# Interface mutations in a nanobody against a DUF4397 protein

The target is a DUF4397 domain-containing protein from Leptolyngbyaceae. Its binding site consists mostly of β-strands, with a short stretch of loop, and mixes charged and nonpolar side chains.

Target sequence: MAAIYVVIHNQNDVAMSSINGELILVLVARDGAIEAQQPVDIRTATATFQDVPAGNYTIVARHPDLTPTETRYDVGVAENAILGVRYTYNEAQRRLLLIETEMRFLP

The binder is a 116-residue nanobody (VHH) with this starting sequence: QLQLVESGGGLVQAGGSMRLSCAASGSIAGLSMGWHRQAPGKQRELVAAISGESTFYDDSVKGRFTISRDNTKNTVYLQMNSLKVEDTAVYYCARRDIAEGPRTYWGQGTQVTVSS

Folding the sequences together gives this model.
Amino acid sequence: MAAIYVVIHNQNDVAMSSINGELILVLVARDGAIEAQQPVDIRTATATFQDVPAGNYTIVARHPDLTPTETRYDVGVAENAILGVRYTYNEAQRRLLLIETEMRFLP
Amino acid sequence: QLQLVESGGGLVQAGGSMRLSCAASGSIAGLSMGWHRQAPGKQRELVAAISGESTFYDDSVKGRFTISRDNTKNTVYLQMNSLKVEDTAVYYCARRDIAEGPRTYWGQGTQVTVSS
Repeated sequence: MAAIYVVIHNQNDVAMSSINGELILVLVARDGAIEAQQPVDIRTATATFQDVPAGNYTIVARHPDLTPTETRYDVGVAENAILGVRYTYNEAQRRLLLIETEMRFLP
Repeated sequence: QLQLVESGGGLVQAGGSMRLSCAASGSIAGLSMGWHRQAPGKQRELVAAISGESTFYDDSVKGRFTISRDNTKNTVYLQMNSLKVEDTAVYYCARRDIAEGPRTYWGQGTQVTVSS
């Protein structure tokens, strides 16, 4: 089993959870099928997916006012690991700047 | 916690070059690391980031600055060329932790002053 943490930040490393009153949605898909989805937390702009199977995932950040409106990132998640994913946007332009990932193995 | 110590800042004339170093107290291999800067009266802004083999540069520094790291020395570098007065700021090394929750850990900062 594994876990996936997703966070959405602006260019100043500040949580960017909503645009025009609508929370950013995070989806995780495995083998072409959506495993789970949730809006990010309004305070921290995080979406957390605990106890997910290891495998090949597509992580998606979605909001109609982002550019792009959907950002897909393909990544392998190892057994007994935590995958962290950070999407960074320019907040004024709502344009994607970078995606960062790290994987940490649980003891 | 990973501790970060910046060095290499100082006074430089416009058009000059400077290399900043960030010594980490432990392994930085596989970690997301970056350089941020804060000019007087402005918010701290991301300048450059490195994650694995991927690098990012703010538009204001692209082509002039290069982020790199030496995992054997646990050190992150920022090579700054063709410096401009508007590059004057305190530069902070950052550990951009993204596993188990979003956190950024900062060094104490190093002053870079670009004179005309």

Residues are numbered sequentially along each chain, without an antibody numbering scheme. All structures and binding effects described here are computed rather than measured.

## 1. A49W + I98T

The A49W + I98T variant shows a large loss in predicted binding relative to the starting design, which is retained. In that design, binder Ala49 in CDR2 only grazes target Leu98 and Glu100, while binder Ile98 in CDR3 lies across target Gly84, Arg86, Glu100, Thr101 and Glu102. The variant cannot be placed reliably on the target. Tryptophan may be too bulky, or threonine too small and polar, but the trial does not separate these effects.

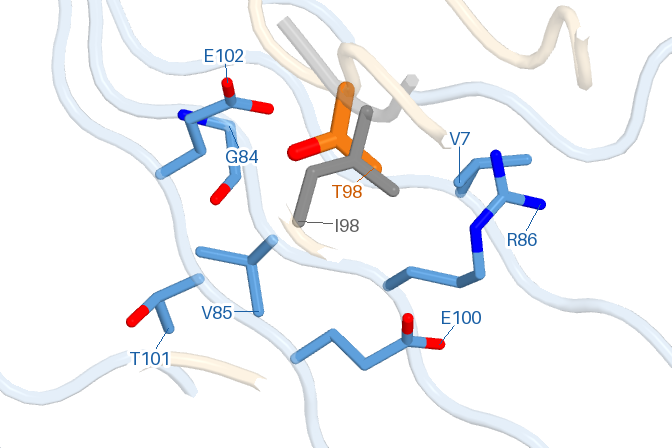
The I98T site, with the old side chain in gray, the new one in orange and target residues, including Gly84, Arg86 and Glu100, in blue. Each close-up shows one of several predicted models, with close polar atoms joined by dashes; only those that persist from model to model count as bonds in the text.

## 2. F56Y

For F56Y, the computed verdict is neutral for binding, and the starting design stays. Binder Phe56 in CDR2 rests against target Leu97 and Leu98, and tyrosine does the same. Its added hydroxyl appears to matter little, as does the loss of a contact between binder Pro102 and target Thr46.

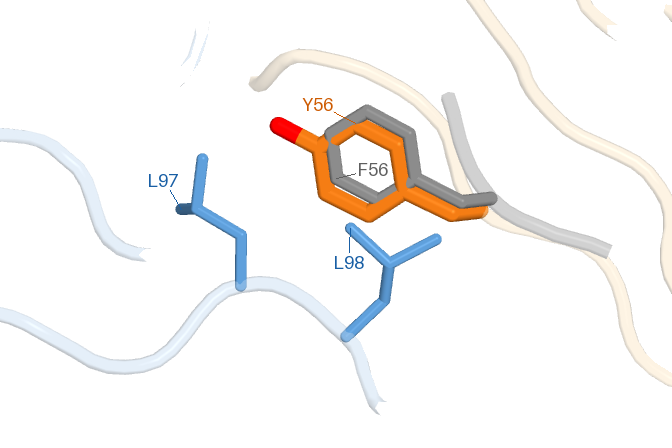
F56Y beside target Leu97 and Leu98.

## 3. E100W

Relative to the starting design, E100W seems to leave predicted complex formation unaffected and is not kept. Binder Glu100 in CDR3 touches target Ile82, whereas tryptophan lies against target Arg104. Binder Ser32 loses a backbone hydrogen bond to target Glu102, and binder Pro102 leaves target Thr46. The large ring apparently exchanges contacts without net benefit.

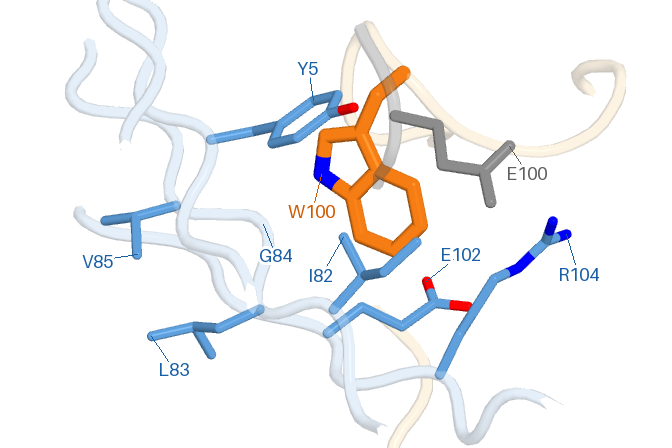
E100W with nearby target residues, including Ile82 and Arg104.

## 4. S51Q

S51Q probably brings a gain in affinity, as modelled, and is carried forward. Binder Ser51 in CDR2 scarcely reaches target Glu100 and Thr101, while the longer glutamine hydrogen-bonds to the Thr101 backbone. This bond plausibly anchors CDR2 to the strand.

Other shifts may contribute. Binder Leu46 gains a main-chain hydrogen bond with target Gln11, and binder Ala99 and Glu100 meet target Glu102 and Tyr5, respectively. Binder Arg95 moves away from the like-charged target Arg104, although both it and binder Ser32 lose their bonds to target Glu102.

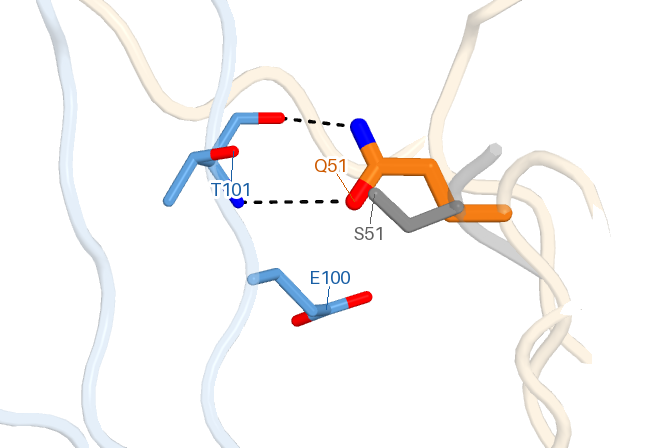
S51Q beside target Glu100 and Thr101.

## 5. R96E

When R96E is applied to the best design so far, binding is expected to weaken greatly, and the mutation is dropped. Binder Arg96 in CDR3 forms salt bridges with target Asp13 and Glu100. Despite their shared charge, it also lies against target Arg86 and makes a backbone hydrogen bond to it. With glutamate, no reliable complex is obtained. The likely cause is that charge reversal turns attraction to the acidic target residues into repulsion.

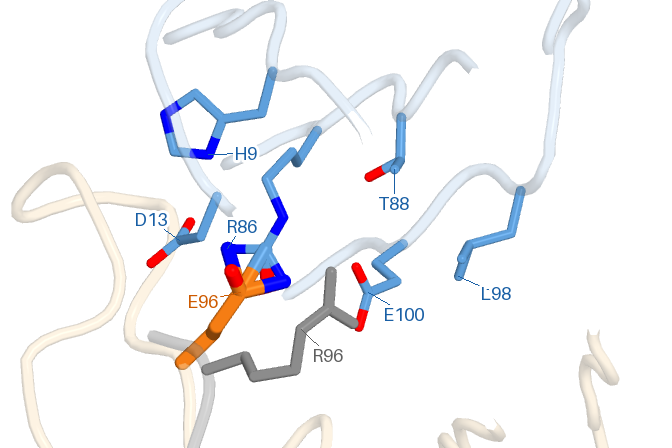
R96E among target residues including Asp13, Arg86 and Glu100.

## 6. F56Y

With S51Q in place, F56Y gives predicted binding on a par with the best design so far and is not retained. Either ring covers target Leu97 and Leu98, and no other contacts change. This nonpolar patch seems to accept both aromatic residues.

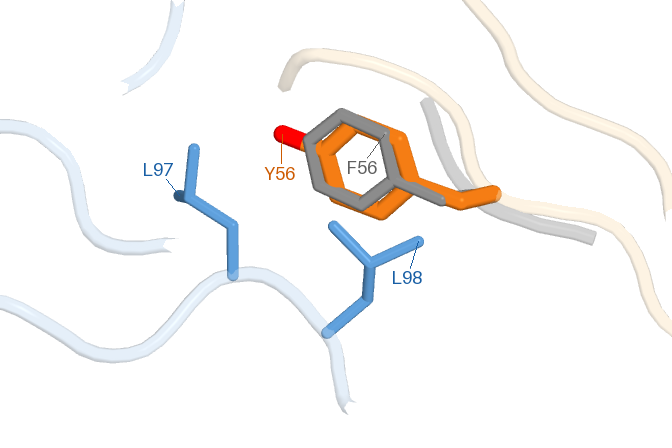
F56Y next to target Leu97 and Leu98.

## 7. A29S

The change A29S is computed to be neutral for binding and is set aside. Neither alanine nor serine at this binder CDR1 position touches the target consistently, which probably explains the result. Binder Glu100 loses its contact with target Tyr5 at no evident cost.

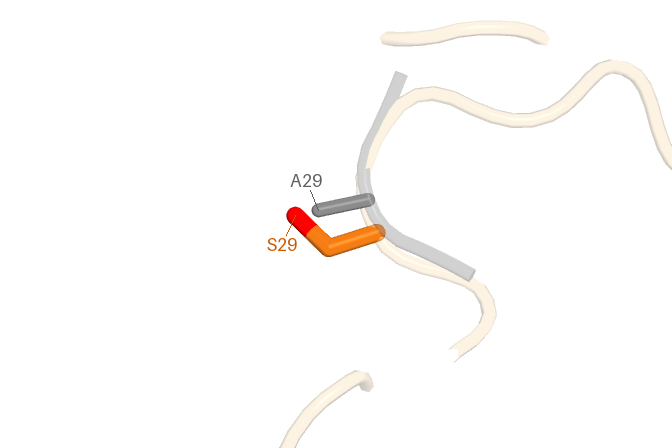
A29S, with no target residue close enough to be drawn.

## 8. S32N

Compared with the best design so far, S32N appears to leave modelled complex formation unchanged, so serine stays. Binder Ser32 in CDR1 hydrogen-bonds to target Glu100, and the asparagine amide can fill the same role. Binder Arg95 regains its salt bridge with target Glu102 and binder Glu100 touches target Ile82, without a net advantage.

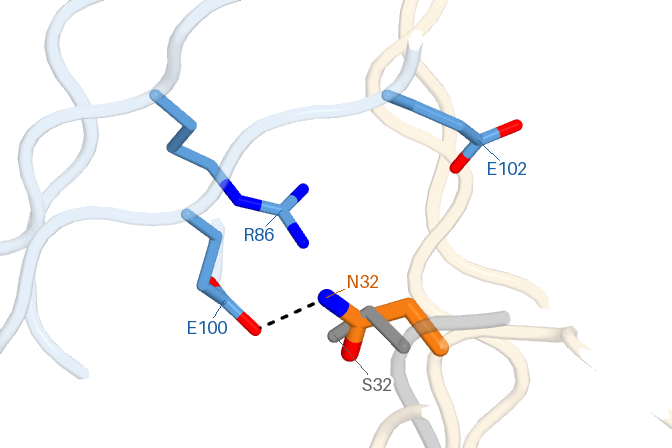
S32N near target Arg86, Glu100 and Glu102.

## 9. S32D

S32D probably makes no real difference to predicted affinity and is not kept. In place of the serine hydrogen bond to target Glu100, binder Asp32 forms a salt bridge with target Arg86 while bringing its negative charge close to that glutamate. Attraction and repulsion may roughly cancel on this surface of mixed charge.

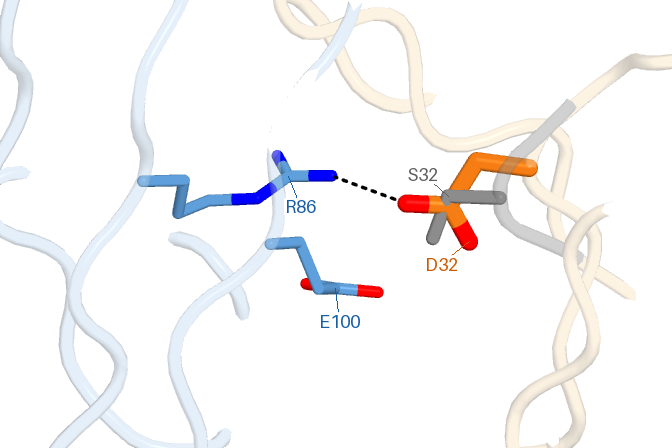
S32D near target Arg86 and Glu100.

## 10. F56V

With F56V, binding is predicted to weaken sharply against the best design so far, and phenylalanine stays. Binder Val56 still touches target Leu97 and Leu98, but a short, branched side chain probably covers them less fully than an aromatic ring.

CDR3 also changes. The backbone hydrogen bonds from binder Arg96 to target Arg86 and from binder Ile98 to target Glu102 disappear. Salt bridges gained between binder Arg95 and target Glu102, and between binder Asp97 and target Arg104, evidently do not compensate.

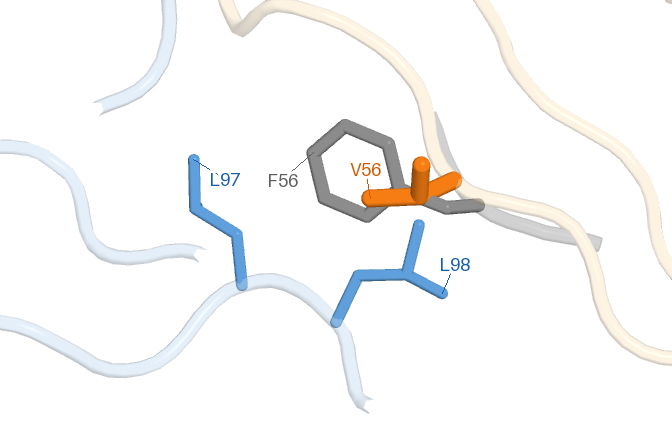
F56V beside target Leu97 and Leu98.

## 11. I98E

For the I98E variant, the predicted result is a loss of binding relative to the best design so far, so isoleucine remains. Binder Ile98 spans target Gly84 to Arg86 and Glu100 to Glu102. Glutamate keeps the backbone hydrogen bond to target Glu102 and adds a salt bridge with target Arg86, but no longer packs against target Val85, Thr101 or Glu102. Its charge also lies near target Glu100 and Glu102, and binder Arg96 loses its backbone bond to target Arg86. Reduced packing and repulsion probably outweigh the new ion pair.

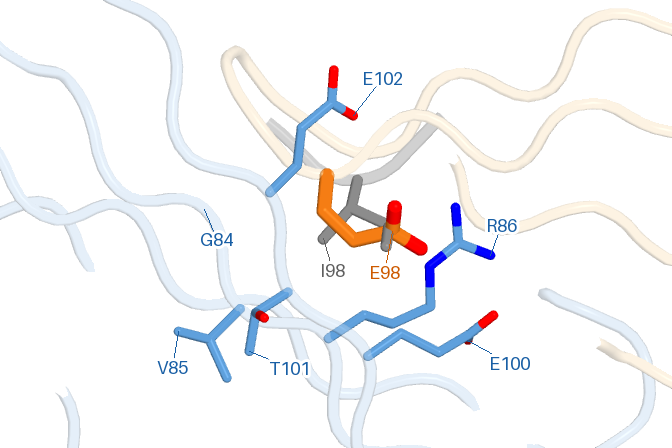
I98E against target Gly84 to Arg86 and Glu100 to Glu102.

## 12. D97Q

The modelled verdict on D97Q is neutral for binding, and it is not carried forward. Binder Asp97 in CDR3 sits near the like-charged target Glu102. Glutamine removes that pairing and makes a backbone hydrogen bond to target Arg86, while target Glu102 gains a salt bridge with binder Arg95 and a backbone bond with binder Ala99. These favorable-looking contacts do not explain the lack of improvement.

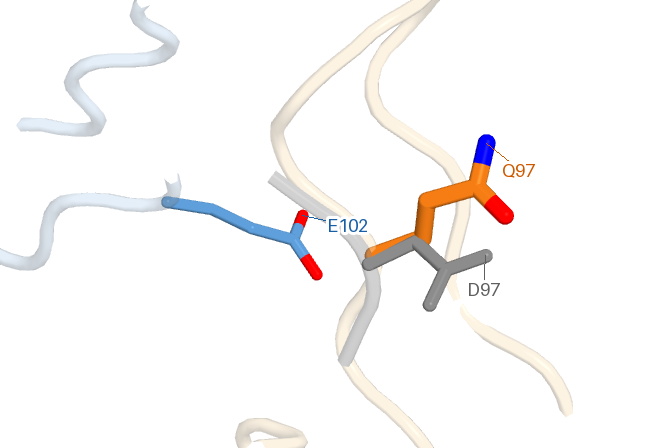
D97Q beside target Glu102.

## 13. A99L

Relative to the best design so far, A99L is predicted to favor complex formation, and it joins S51Q. Binder Ala99 in CDR3 touches only target Glu102. Leucine also reaches target Tyr5, Ile82, Gly84 and Arg104 and makes a backbone hydrogen bond to Glu102. Neighboring binder Ile98 now meets target Tyr5, although some packing by binder Arg96, Glu100 and Pro102 is lost. The larger nonpolar side chain probably buries surface that alanine leaves exposed.

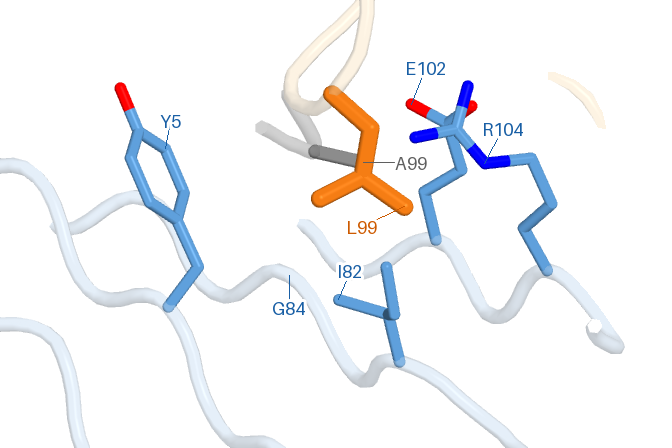
A99L among target Tyr5, Ile82, Gly84, Glu102 and Arg104.

## 14. S32P

S32P probably gives a gain in computed affinity and is added to S51Q + A99L. Binder Ser32 both hydrogen-bonds to and rests against target Glu100, whereas proline keeps only the packing. The contacts alone do not account for the gain. Proline restricts the backbone and may hold CDR1 in a suitable shape, as asparagine and aspartate would not.

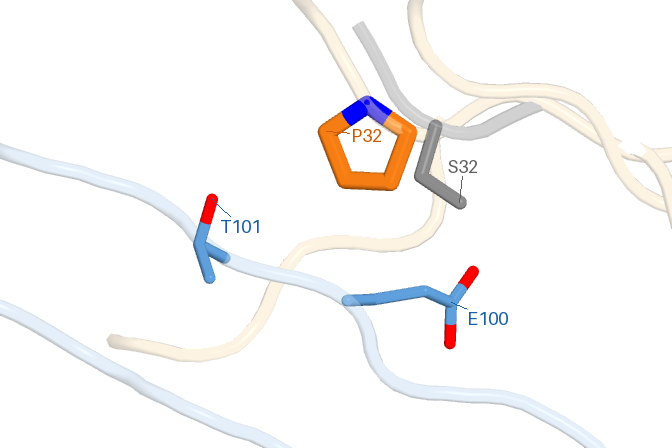
S32P beside target Glu100 and Thr101.

## 15. Q51S

When Q51S is applied, binding is expected to persist essentially unchanged, and glutamine is retained. In this background, binder Ser51 makes the hydrogen bond to the target Thr101 backbone that glutamine supplies, and it also lies against target Glu100. Binder Leu31 and Pro32 gain contact with target Glu102. Serine lacks the Thr101 bond in the starting design, which suggests that making this bond matters more than which residue makes it.

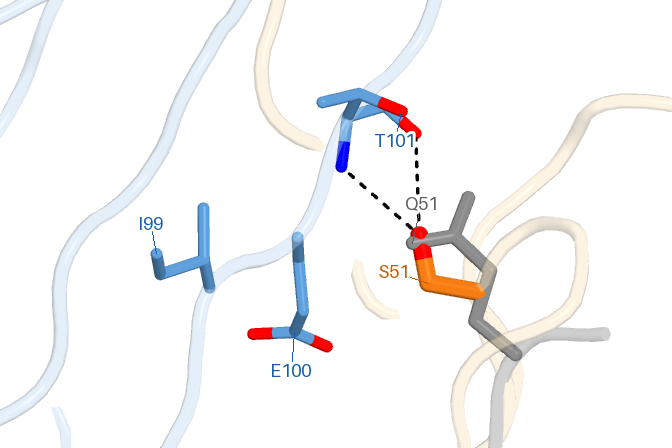
Q51S near target Ile99, Glu100 and Thr101.

## 16. E53G

Predicted binding of the E53G variant matches that of the best design so far, and the mutation is not kept. Binder position 53 in CDR2 makes no lasting target contact as either glutamate or glycine, so its side chain probably contributes little. Binder Leu99 loses contact with target Ile82 without an apparent penalty.

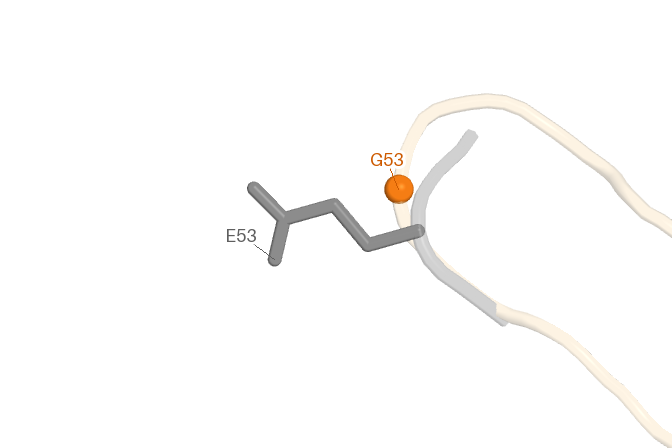
E53G, with no target residue near enough to be shown.

## 17. F56Y + D97A

F56Y + D97A is computed to stabilize binding, and both mutations are kept. Binder Tyr56 covers target Leu97 and Leu98 as phenylalanine does. In this background binder Asp97 already makes a backbone hydrogen bond to target Arg86, and alanine preserves it while removing the negative charge near target Glu102.

The neutral results for F56Y alone hint at a role for D97A, but no variant isolates it. Charge removal may not be the whole explanation, since D97Q is neutral. The small size of alanine, the changed background or the pairing with tyrosine could all matter.

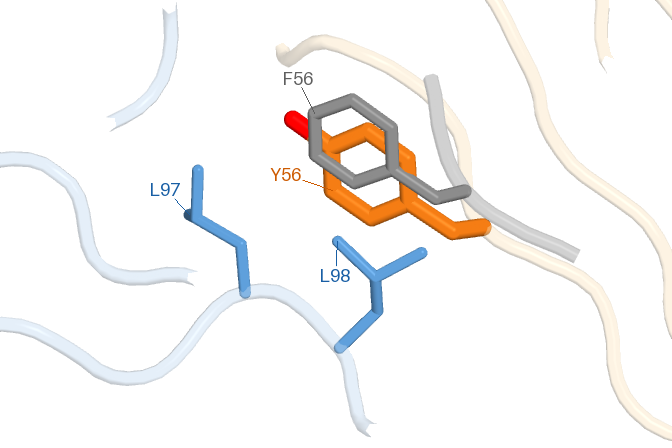
The F56Y site with target Leu97 and Leu98.

## The final design and what the target favors

The best design overall carries S32P + S51Q + F56Y + D97A + A99L. Its predicted binding is far better than that of the starting design, and its interface is modelled with confidence.

Final sequence: QLQLVESGGGLVQAGGSMRLSCAASGSIAGLPMGWHRQAPGKQRELVAAIQGESTYYDDSVKGRFTISRDNTKNTVYLQMNSLKVEDTAVYYCARRAILEGPRTYWGQGTQVTVSS

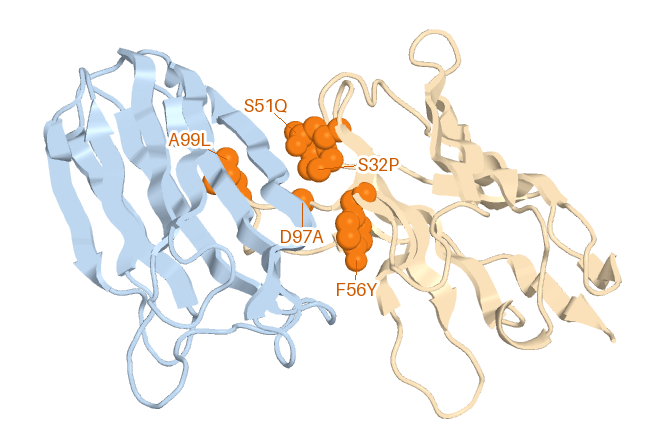
The whole final complex, with the target in pale blue, the binder in pale orange and side chains that differ from the start as orange spheres.

The predictions favor an interface centered on CDR3. Binder position 96 suits arginine, which pairs with target Asp13 and Glu100. Positions 98 and 99 suit substantial nonpolar side chains, here isoleucine and leucine, lying across the target strands around Tyr5, Gly84 and Glu102. Small, uncharged alanine fits at binder position 97, although its benefit is seen only alongside F56Y. The final model also has salt bridges from binder Asp59, Arg95 and Glu100 to target Arg95, Glu102 and Arg104, respectively, whose individual value is not established.

Outside CDR3, the predictions favor an aromatic ring at binder position 56 over target Leu97 and Leu98, a polar side chain at 51 that can hydrogen-bond to the target Thr101 backbone, and proline at 32. The substitutions tried at binder positions 29, 53 and 100 make little difference. The changes to avoid, as modelled, are shrinking the ring at binder position 56 to valine and placing an acidic side chain at 96 or 98, close to the target's own carboxylates.